# Substitutions in a minibinder against a phytocyanin domain-containing protein

The target was a phytocyanin domain-containing protein from Liliopsida.

Target sequence: MKKLILVVIWGTFLTGGQQRSAAVEHIVGNSTWTIPASNSYYNDWARNTTFLVGDDLVFKFETGFYDMIQVSREEYEGCRYENPYRSFVIGPAKITFREEGTFYYLCSFGNYCSLGMNFYVYVQA

Starting binder sequence: QNLSAEEIDELLKEAKAEHRAAMAINHILRAASKKGGSREIDEAIEETENIMTALMLAIIPLRKKRKELDDDDDDDDDDDQ

Modelled complex:
Amino acid sequence: MKKLILVVIWGTFLTGGQQRSAAVEHIVGNSTWTIPASNSYYNDWARNTTFLVGDDLVFKFETGFYDMIQVSREEYEGCRYENPYRSFVIGPAKITFREEGTFYYLCSFGNYCSLGMNFYVYVQA
Amino acid sequence: QNLSAEEIDELLKEAKAEHRAAMAINHILRAASKKGGSREIDEAIEETENIMTALMLAIIPLRKKRKELDDDDDDDDDDDQ
């Protein structure tokens, strides 16, 4: 514990300020994954957050009441999910960003996507 | 509103069971729609989705209130342990 903390501190001095010493876990929306009060809630959260390769994205939800589907940009824009890249049906769900890019997420239940259960993230190297 | 934790738990249990049932019906209707839809099937799909949404919009504030009751009880006594 103490040995690891010291290594992290000294590593920061040697590698500069570009890299963080540990992966950041981002709680989607800083709360539970649910129907938001505002349609823009999750995208506002995402635009105010920096995502780097190696970071984690955590979706807190009760299994059976929500899901999380990673989709293409075109499907995201139409709240469609016929050809998902990933499907997360058991909550809580955790994703690690392996590459830079833009990634699109939505809930497939009922009309929840159109009610604001959707967002996209920009992930930087 | 001054619902007890037990009353909230019972309401949540009932609302969650109804949400599960509406979702199961919605799943069946969507499968039927793929095999050969009708206006009646499409209307029933929309109705089940409206029911699911109404139930979730009731569940959300009940969950929030239930968590507030837990946070008040636990946080007040944290220093005693």

All structures and binding outcomes here were computed, and none was measured experimentally.

1. The binder substitution Arg20→Gln replaced a helix 1 residue that rested against target Phe65. Predicted binding moved neither up nor down appreciably, and the starting design remained the parent sequence. Gln20 made no steady contact and binder His19 also left Phe65, but binder Ile59 and Arg63 met that ring, perhaps compensating.

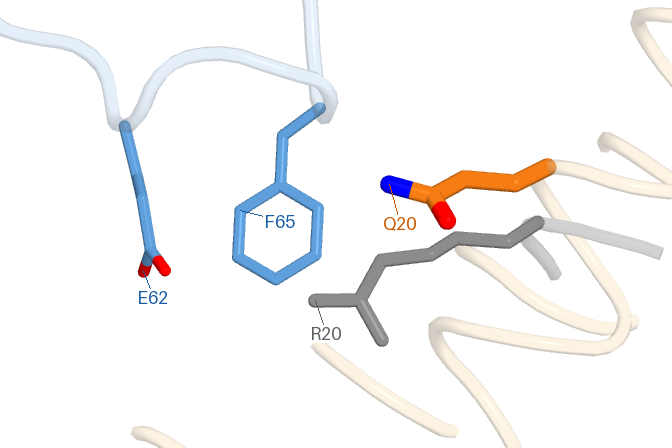
Arg20→Gln near target Glu62 and Phe65, with the old side chain gray, the new one orange and target residues blue. The close-ups each come from a single predicted structure, whose polar contacts are dashed; a bond that most other predictions lack is treated as absent in the text.

2. This mutant combined Lys16→Tyr in helix 1 with Asn50→Ser, Met56→Phe and Arg63→Met in helix 2. Lys16 and Arg63 had formed salt bridges with target Glu62, Lys16 also touched target Phe65, Asn50 grazed target Asn111, and Met56 nestled among target Ile35, Phe65, Tyr66 and Tyr112. Judged against the parent sequence, the set greatly diminished predicted binding and was dropped. No reliable complex was modelled. Lost charge pairing or a rigid ring at position 56 could have been responsible.

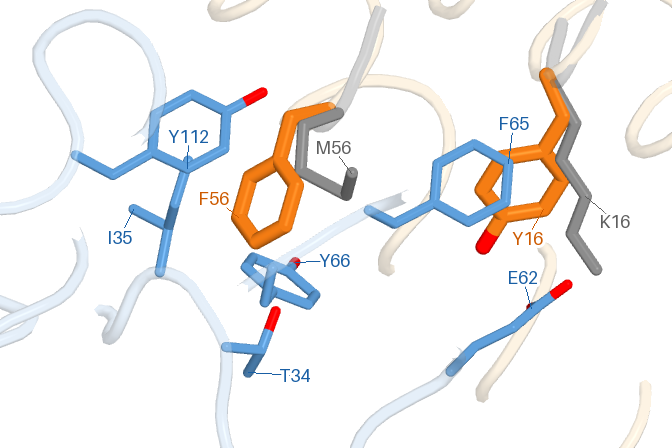
Met56→Phe and Lys16→Tyr laid onto the earlier design's pose, with target Ile35, Glu62, Phe65, Tyr66 and Tyr112.

3. Ile60→His changed a helix 2 residue that lightly touched target Thr34, Ile35 and Tyr66. The mutant looked like a far worse binder in prediction and was discarded. His60 grazed only Thr34, and binder Arg20 left target Phe65. A polar ring probably suited this largely hydrophobic patch poorly.

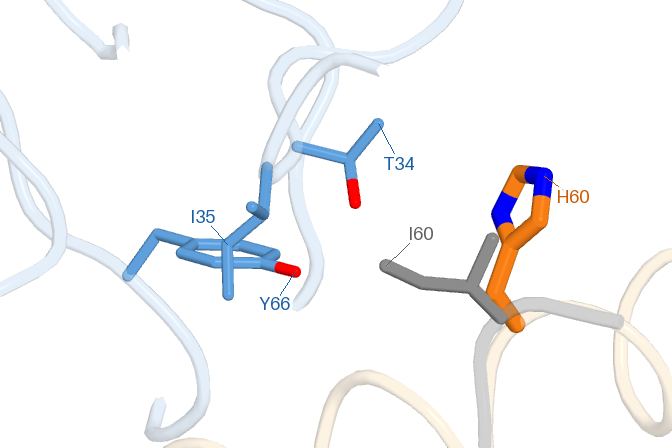
Ile60→His with target Thr34, Ile35 and Tyr66.

4. Ile60→Phe put an aromatic hydrocarbon where isoleucine had brushed target Thr34, Ile35 and Tyr66. Predicted binding was severely impaired, so Ile60 stayed. The binder could not be placed confidently, suggesting that shape mattered here as well as hydrophobicity.

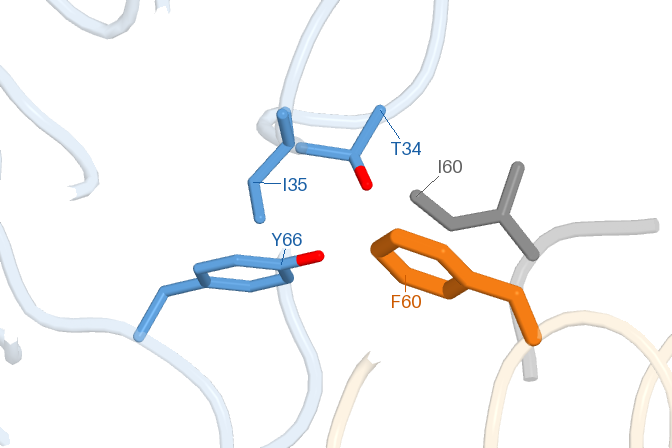
Ile60→Phe with target Thr34, Ile35 and Tyr66.

5. Met23→Phe altered a helix 1 residue lying against target Phe109. Predicted binding held about level, and the substitution was not kept. Phe23 preserved the contact and binder His19 also reached Phe109, so the site apparently had room for a ring.

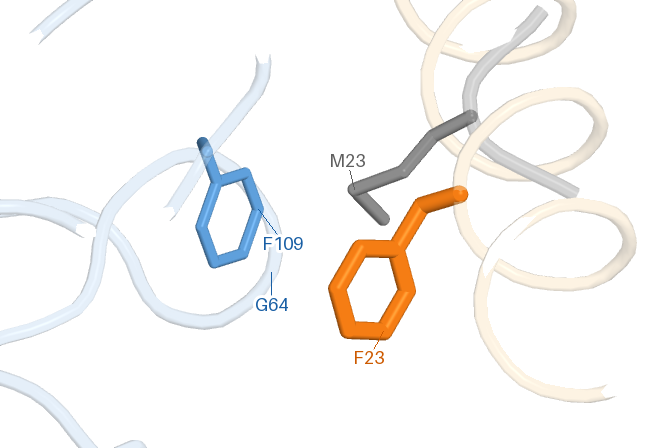
Met23→Phe with target Gly64 and Phe109.

6. Lys16→Arg, Asn50→Asp, Thr53→Ser and Ile60→Val came together. On the target, Lys16 had contacted Glu62 and Phe65, Asn50 had grazed Asn111, Thr53 had hydrogen-bonded to Asn111, and Ile60 had brushed Thr34, Ile35 and Tyr66. Relative to the parent sequence, the set sharply reduced predicted binding and was dropped. No dependable pose emerged. Each substitution was chemically conservative, and their effects could not be separated.

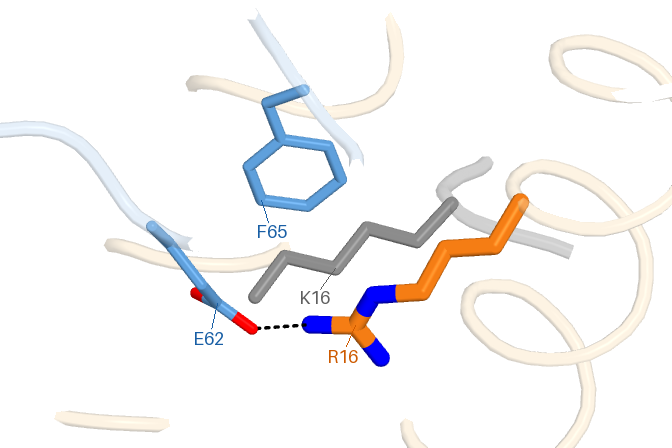
Lys16→Arg with target Glu62 and Phe65.

7. His19→Lys replaced a helix 1 ring that leaned on target Phe65 and hydrogen-bonded to target Tyr112. The mutant was predicted to be a much poorer binder and was set aside. Its placement was uncertain, but a long, charged side chain may have been hard to accommodate among these aromatic residues.

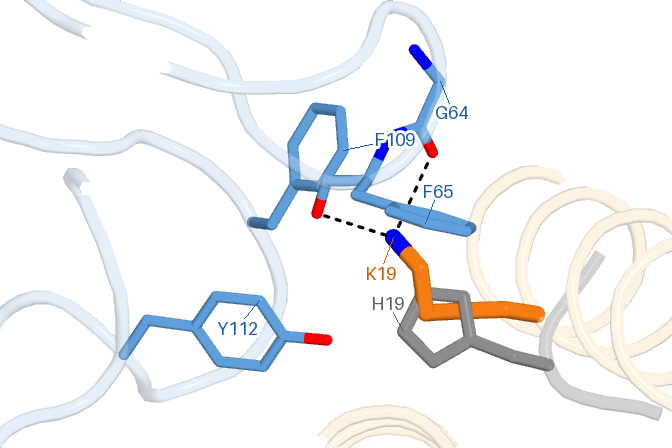
His19→Lys with target Gly64, Phe65, Phe109 and Tyr112.

8. Ile60→Thr introduced a smaller, polar side chain where isoleucine had skimmed target Thr34, Ile35 and Tyr66. Modelled binding was impaired, and Ile60 was retained. Thr60 grazed only Thr34 and binder Arg20 left target Phe65, although binder Glu49 and Met52 gained contacts with target Asn111 and Gly110, respectively. With the histidine and phenylalanine mutants, this suggested a need for both isoleucine's shape and its nonpolar surface.

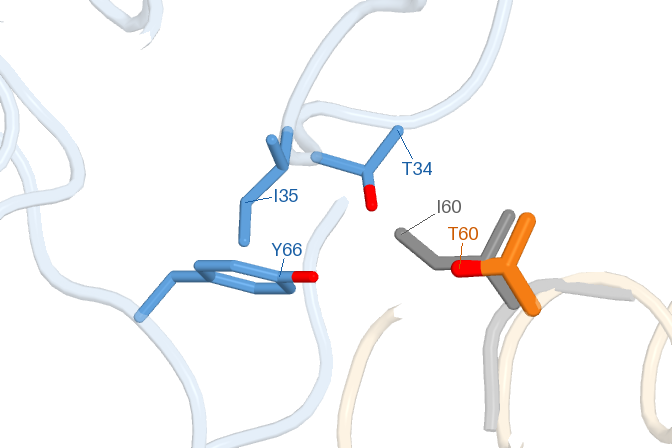
Ile60→Thr with target Thr34, Ile35 and Tyr66.

9. Lys16→Thr shortened the helix 1 residue that paired with target Glu62 and touched target Phe65. Predicted binding moved upward, and this mutant became the parent sequence. Thr16 kept the Phe65 contact without the salt bridge, while binder Arg20 lost its hold on that ring. Binder His19 reached target Phe109, binder Met52 reached target Gly110, and binder Asn50 replaced Thr53 in hydrogen-bonding to the side chain of target Asn111. The gain may have come from this resettling.

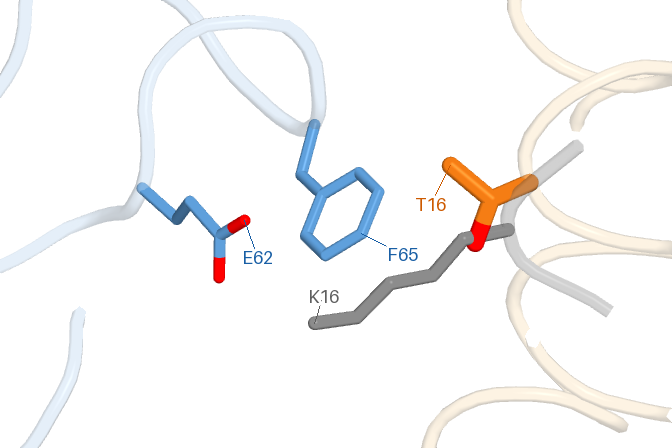
Lys16→Thr with target Glu62 and Phe65.

10. Glu49→His, Met52→Ile, Leu57→Phe and Arg63→Lys all lay in helix 2. On the target, Glu49 had touched Gly110, Met52 had touched Phe109 and Gly110 and made a backbone hydrogen bond to Tyr112, Leu57 had met Ile35, and Arg63 had engaged Glu62 and Phe65. Compared with the parent sequence, the combination conferred far weaker predicted binding and was rejected. Without a trustworthy pose, no single substitution could be blamed.

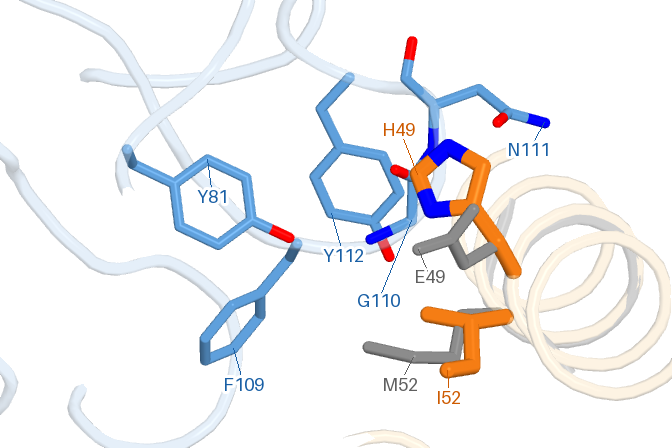
Met52→Ile and Glu49→His laid onto the earlier design's pose, with target Tyr81, Phe109, Gly110, Asn111 and Tyr112.

11. Arg30→Ser replaced a helix 1 residue that hydrogen-bonded to target Tyr81. The mutant looked like a far worse binder in the model and was dropped. Ser30 had no steady contact, binder His19 left target Phe65, and the hydrogen bond from binder Thr53 moved from the backbone of target Asn111 to its side chain. Serine was probably too short to reach Tyr81.

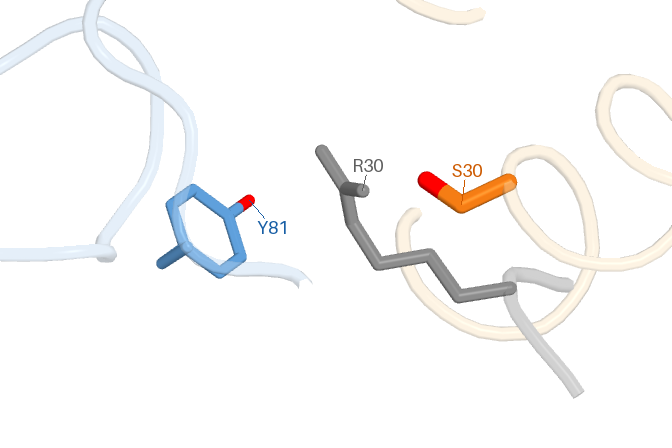
Arg30→Ser with target Tyr81.

12. Arg63→Ser changed the helix 2 residue that formed a salt bridge with target Glu62 and lay against target Phe65. Expected binding was heavily impaired, so Arg63 stayed. Ser63 held neither contact, binder Asn50 lost its hydrogen bond to target Asn111, and binder Thr53 switched to that residue's side chain. With threonine at binder position 16, losing the remaining salt bridge to Glu62 was plausibly costly.

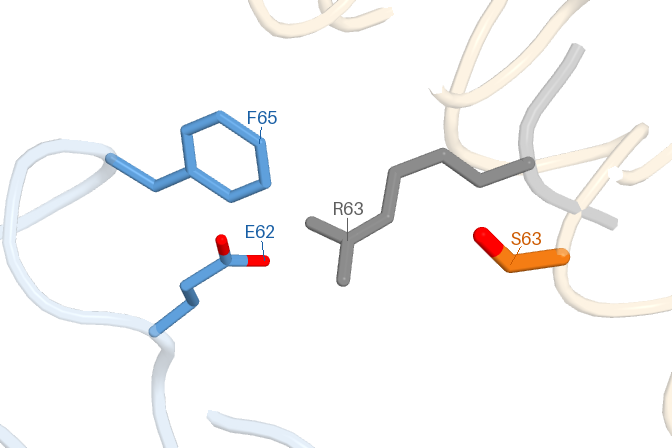
Arg63→Ser with target Glu62 and Phe65.

13. His19→Ser removed the ring that touched target Phe65 and Phe109 and hydrogen-bonded to target Tyr112. Predicted binding showed no clear shift, and His19 was retained. Ser19 only grazed Tyr112, so the contacts did not explain the tolerance. The earlier lysine result therefore probably reflected the added charge or length more than the loss of histidine.

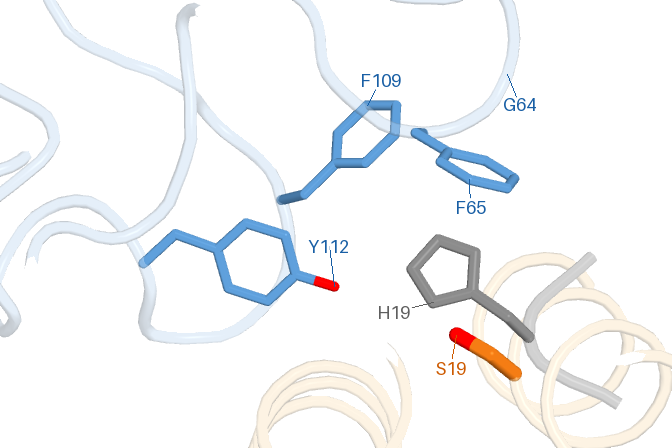
His19→Ser with target Gly64, Phe65, Phe109 and Tyr112.

14. Arg30→Asn put a short amide in place of the arginine that bonded to target Tyr81. Judged against the parent sequence, it diminished predicted binding and was not kept. Asn30 made no lasting contact, binder His19 left target Phe109, and the hydrogen bonds to target Asn111 changed as in mutant 12. Like serine, asparagine apparently lacked the necessary reach.

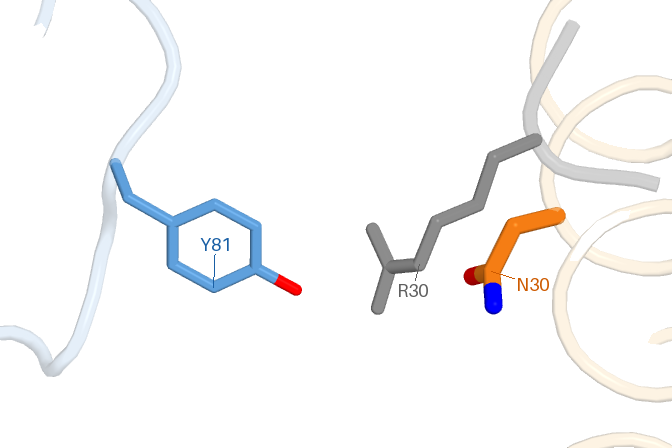
Arg30→Asn with target Tyr81.

15. Glu49→Asn made a helix 2 residue resting on target Gly110 shorter and neutral. The mutant looked like a better binder in prediction and became the parent sequence. Asn49 stayed on Gly110, while binder Arg30 gained packing against target Tyr81 and hydrogen bonds to the backbone and side chain of target Ser108. Removing the negative charge may have freed Arg30 to engage the target.

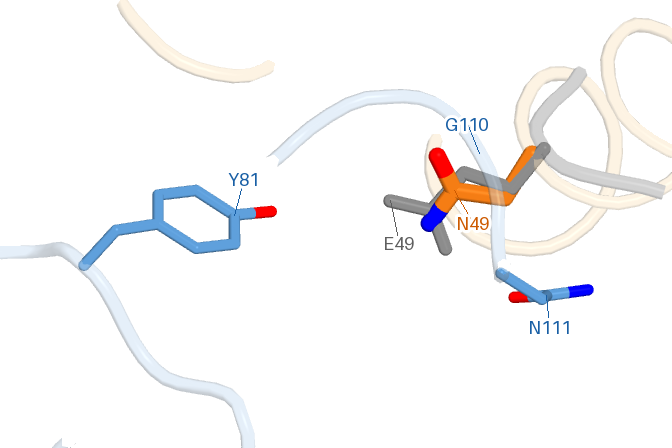
Glu49→Asn with target Tyr81, Gly110 and Asn111.

16. This mutant combined the reversion Thr16→Lys with Met23→His and Ile28→Thr in helix 1 and Asp77→Leu in helix 2. Thr16 had touched target Phe65 and Met23 target Phe109, whereas Ile28 and Asp77 had no steady target contact. Predicted binding was improved, and all four entered the parent sequence. Lys16 kept Phe65 and regained its salt bridge with target Glu62, His23 lay on Phe109, and Thr28 and Leu77 stayed out of contact. Binder Arg20 returned to Phe65 as Arg63 left it. No substitution could be credited alone, especially as threonine had earlier outperformed lysine at position 16.

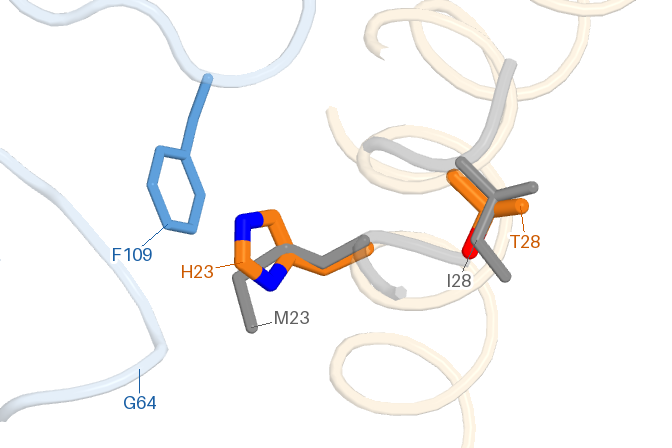
Met23→His and Ile28→Thr with target Gly64 and Phe109.

17. His23→Tyr enlarged the ring lying against target Phe109. Relative to the parent sequence, it conferred essentially no change in predicted binding and was not adopted. Tyr23 kept the Phe109 contact while binder Met52 lost it, again suggesting that position 23 accepted several sizeable side chains.

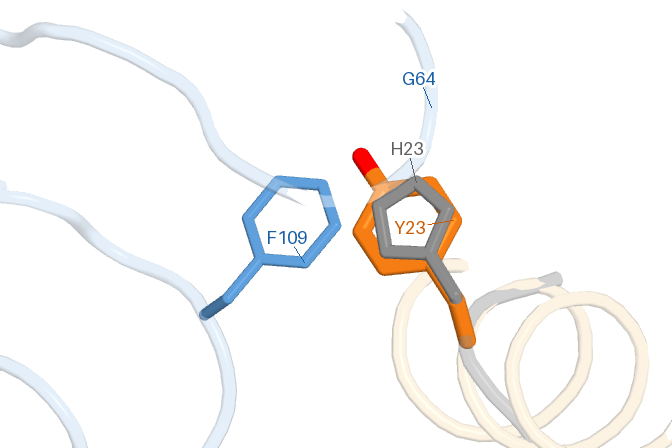
His23→Tyr with target Gly64 and Phe109.

The best design overall was mutant 16, predicted to bind far better than the start, with a confidently modelled interface. It carried Met23→His, Ile28→Thr, Glu49→Asn and Asp77→Leu, with position 16 back at lysine.

Final binder sequence: QNLSAEEIDELLKEAKAEHRAAHAINHTLRAASKKGGSREIDEAIEETNNIMTALMLAIIPLRKKRKELDDDDDDDLDDDQ

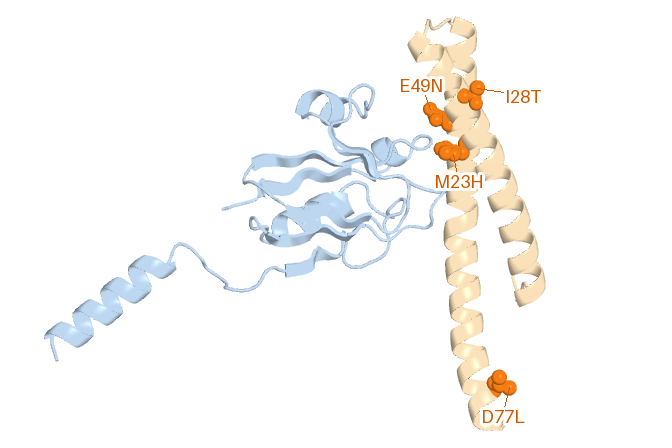
The final complex, with the target pale blue, the binder pale orange and side chains that differ from the start as orange spheres.

The predictions favored a binder whose two helices covered the target's aromatic loop residues and held the polar groups around them. Binder Met56 sat among target Ile35, Phe65, Tyr66 and Tyr112, Met52 covered target Phe109 and Gly110, and Leu57 met target Ile35, although none was varied alone. Binder position 60 favored isoleucine, despite its slight initial contact. Long arginine side chains were favored at position 30, for target Tyr81, and at position 63, for target Glu62. Neutral asparagine was preferred to glutamate at binder position 49, while nearby Asn50 and Thr53 supplied hydrogen bonds to target Asn111.

Other binder positions were more permissive. Lysine and threonine at 16 each appeared in designs with improved predicted binding, position 19 tolerated serine, position 20 tolerated glutamine, and position 23 accepted methionine or a ring against target Phe109. The predictions disfavored short replacements for Arg30 or Arg63, polar or aromatic residues at 60, lysine at 19, and the combinations that changed several helix 2 contact residues at once.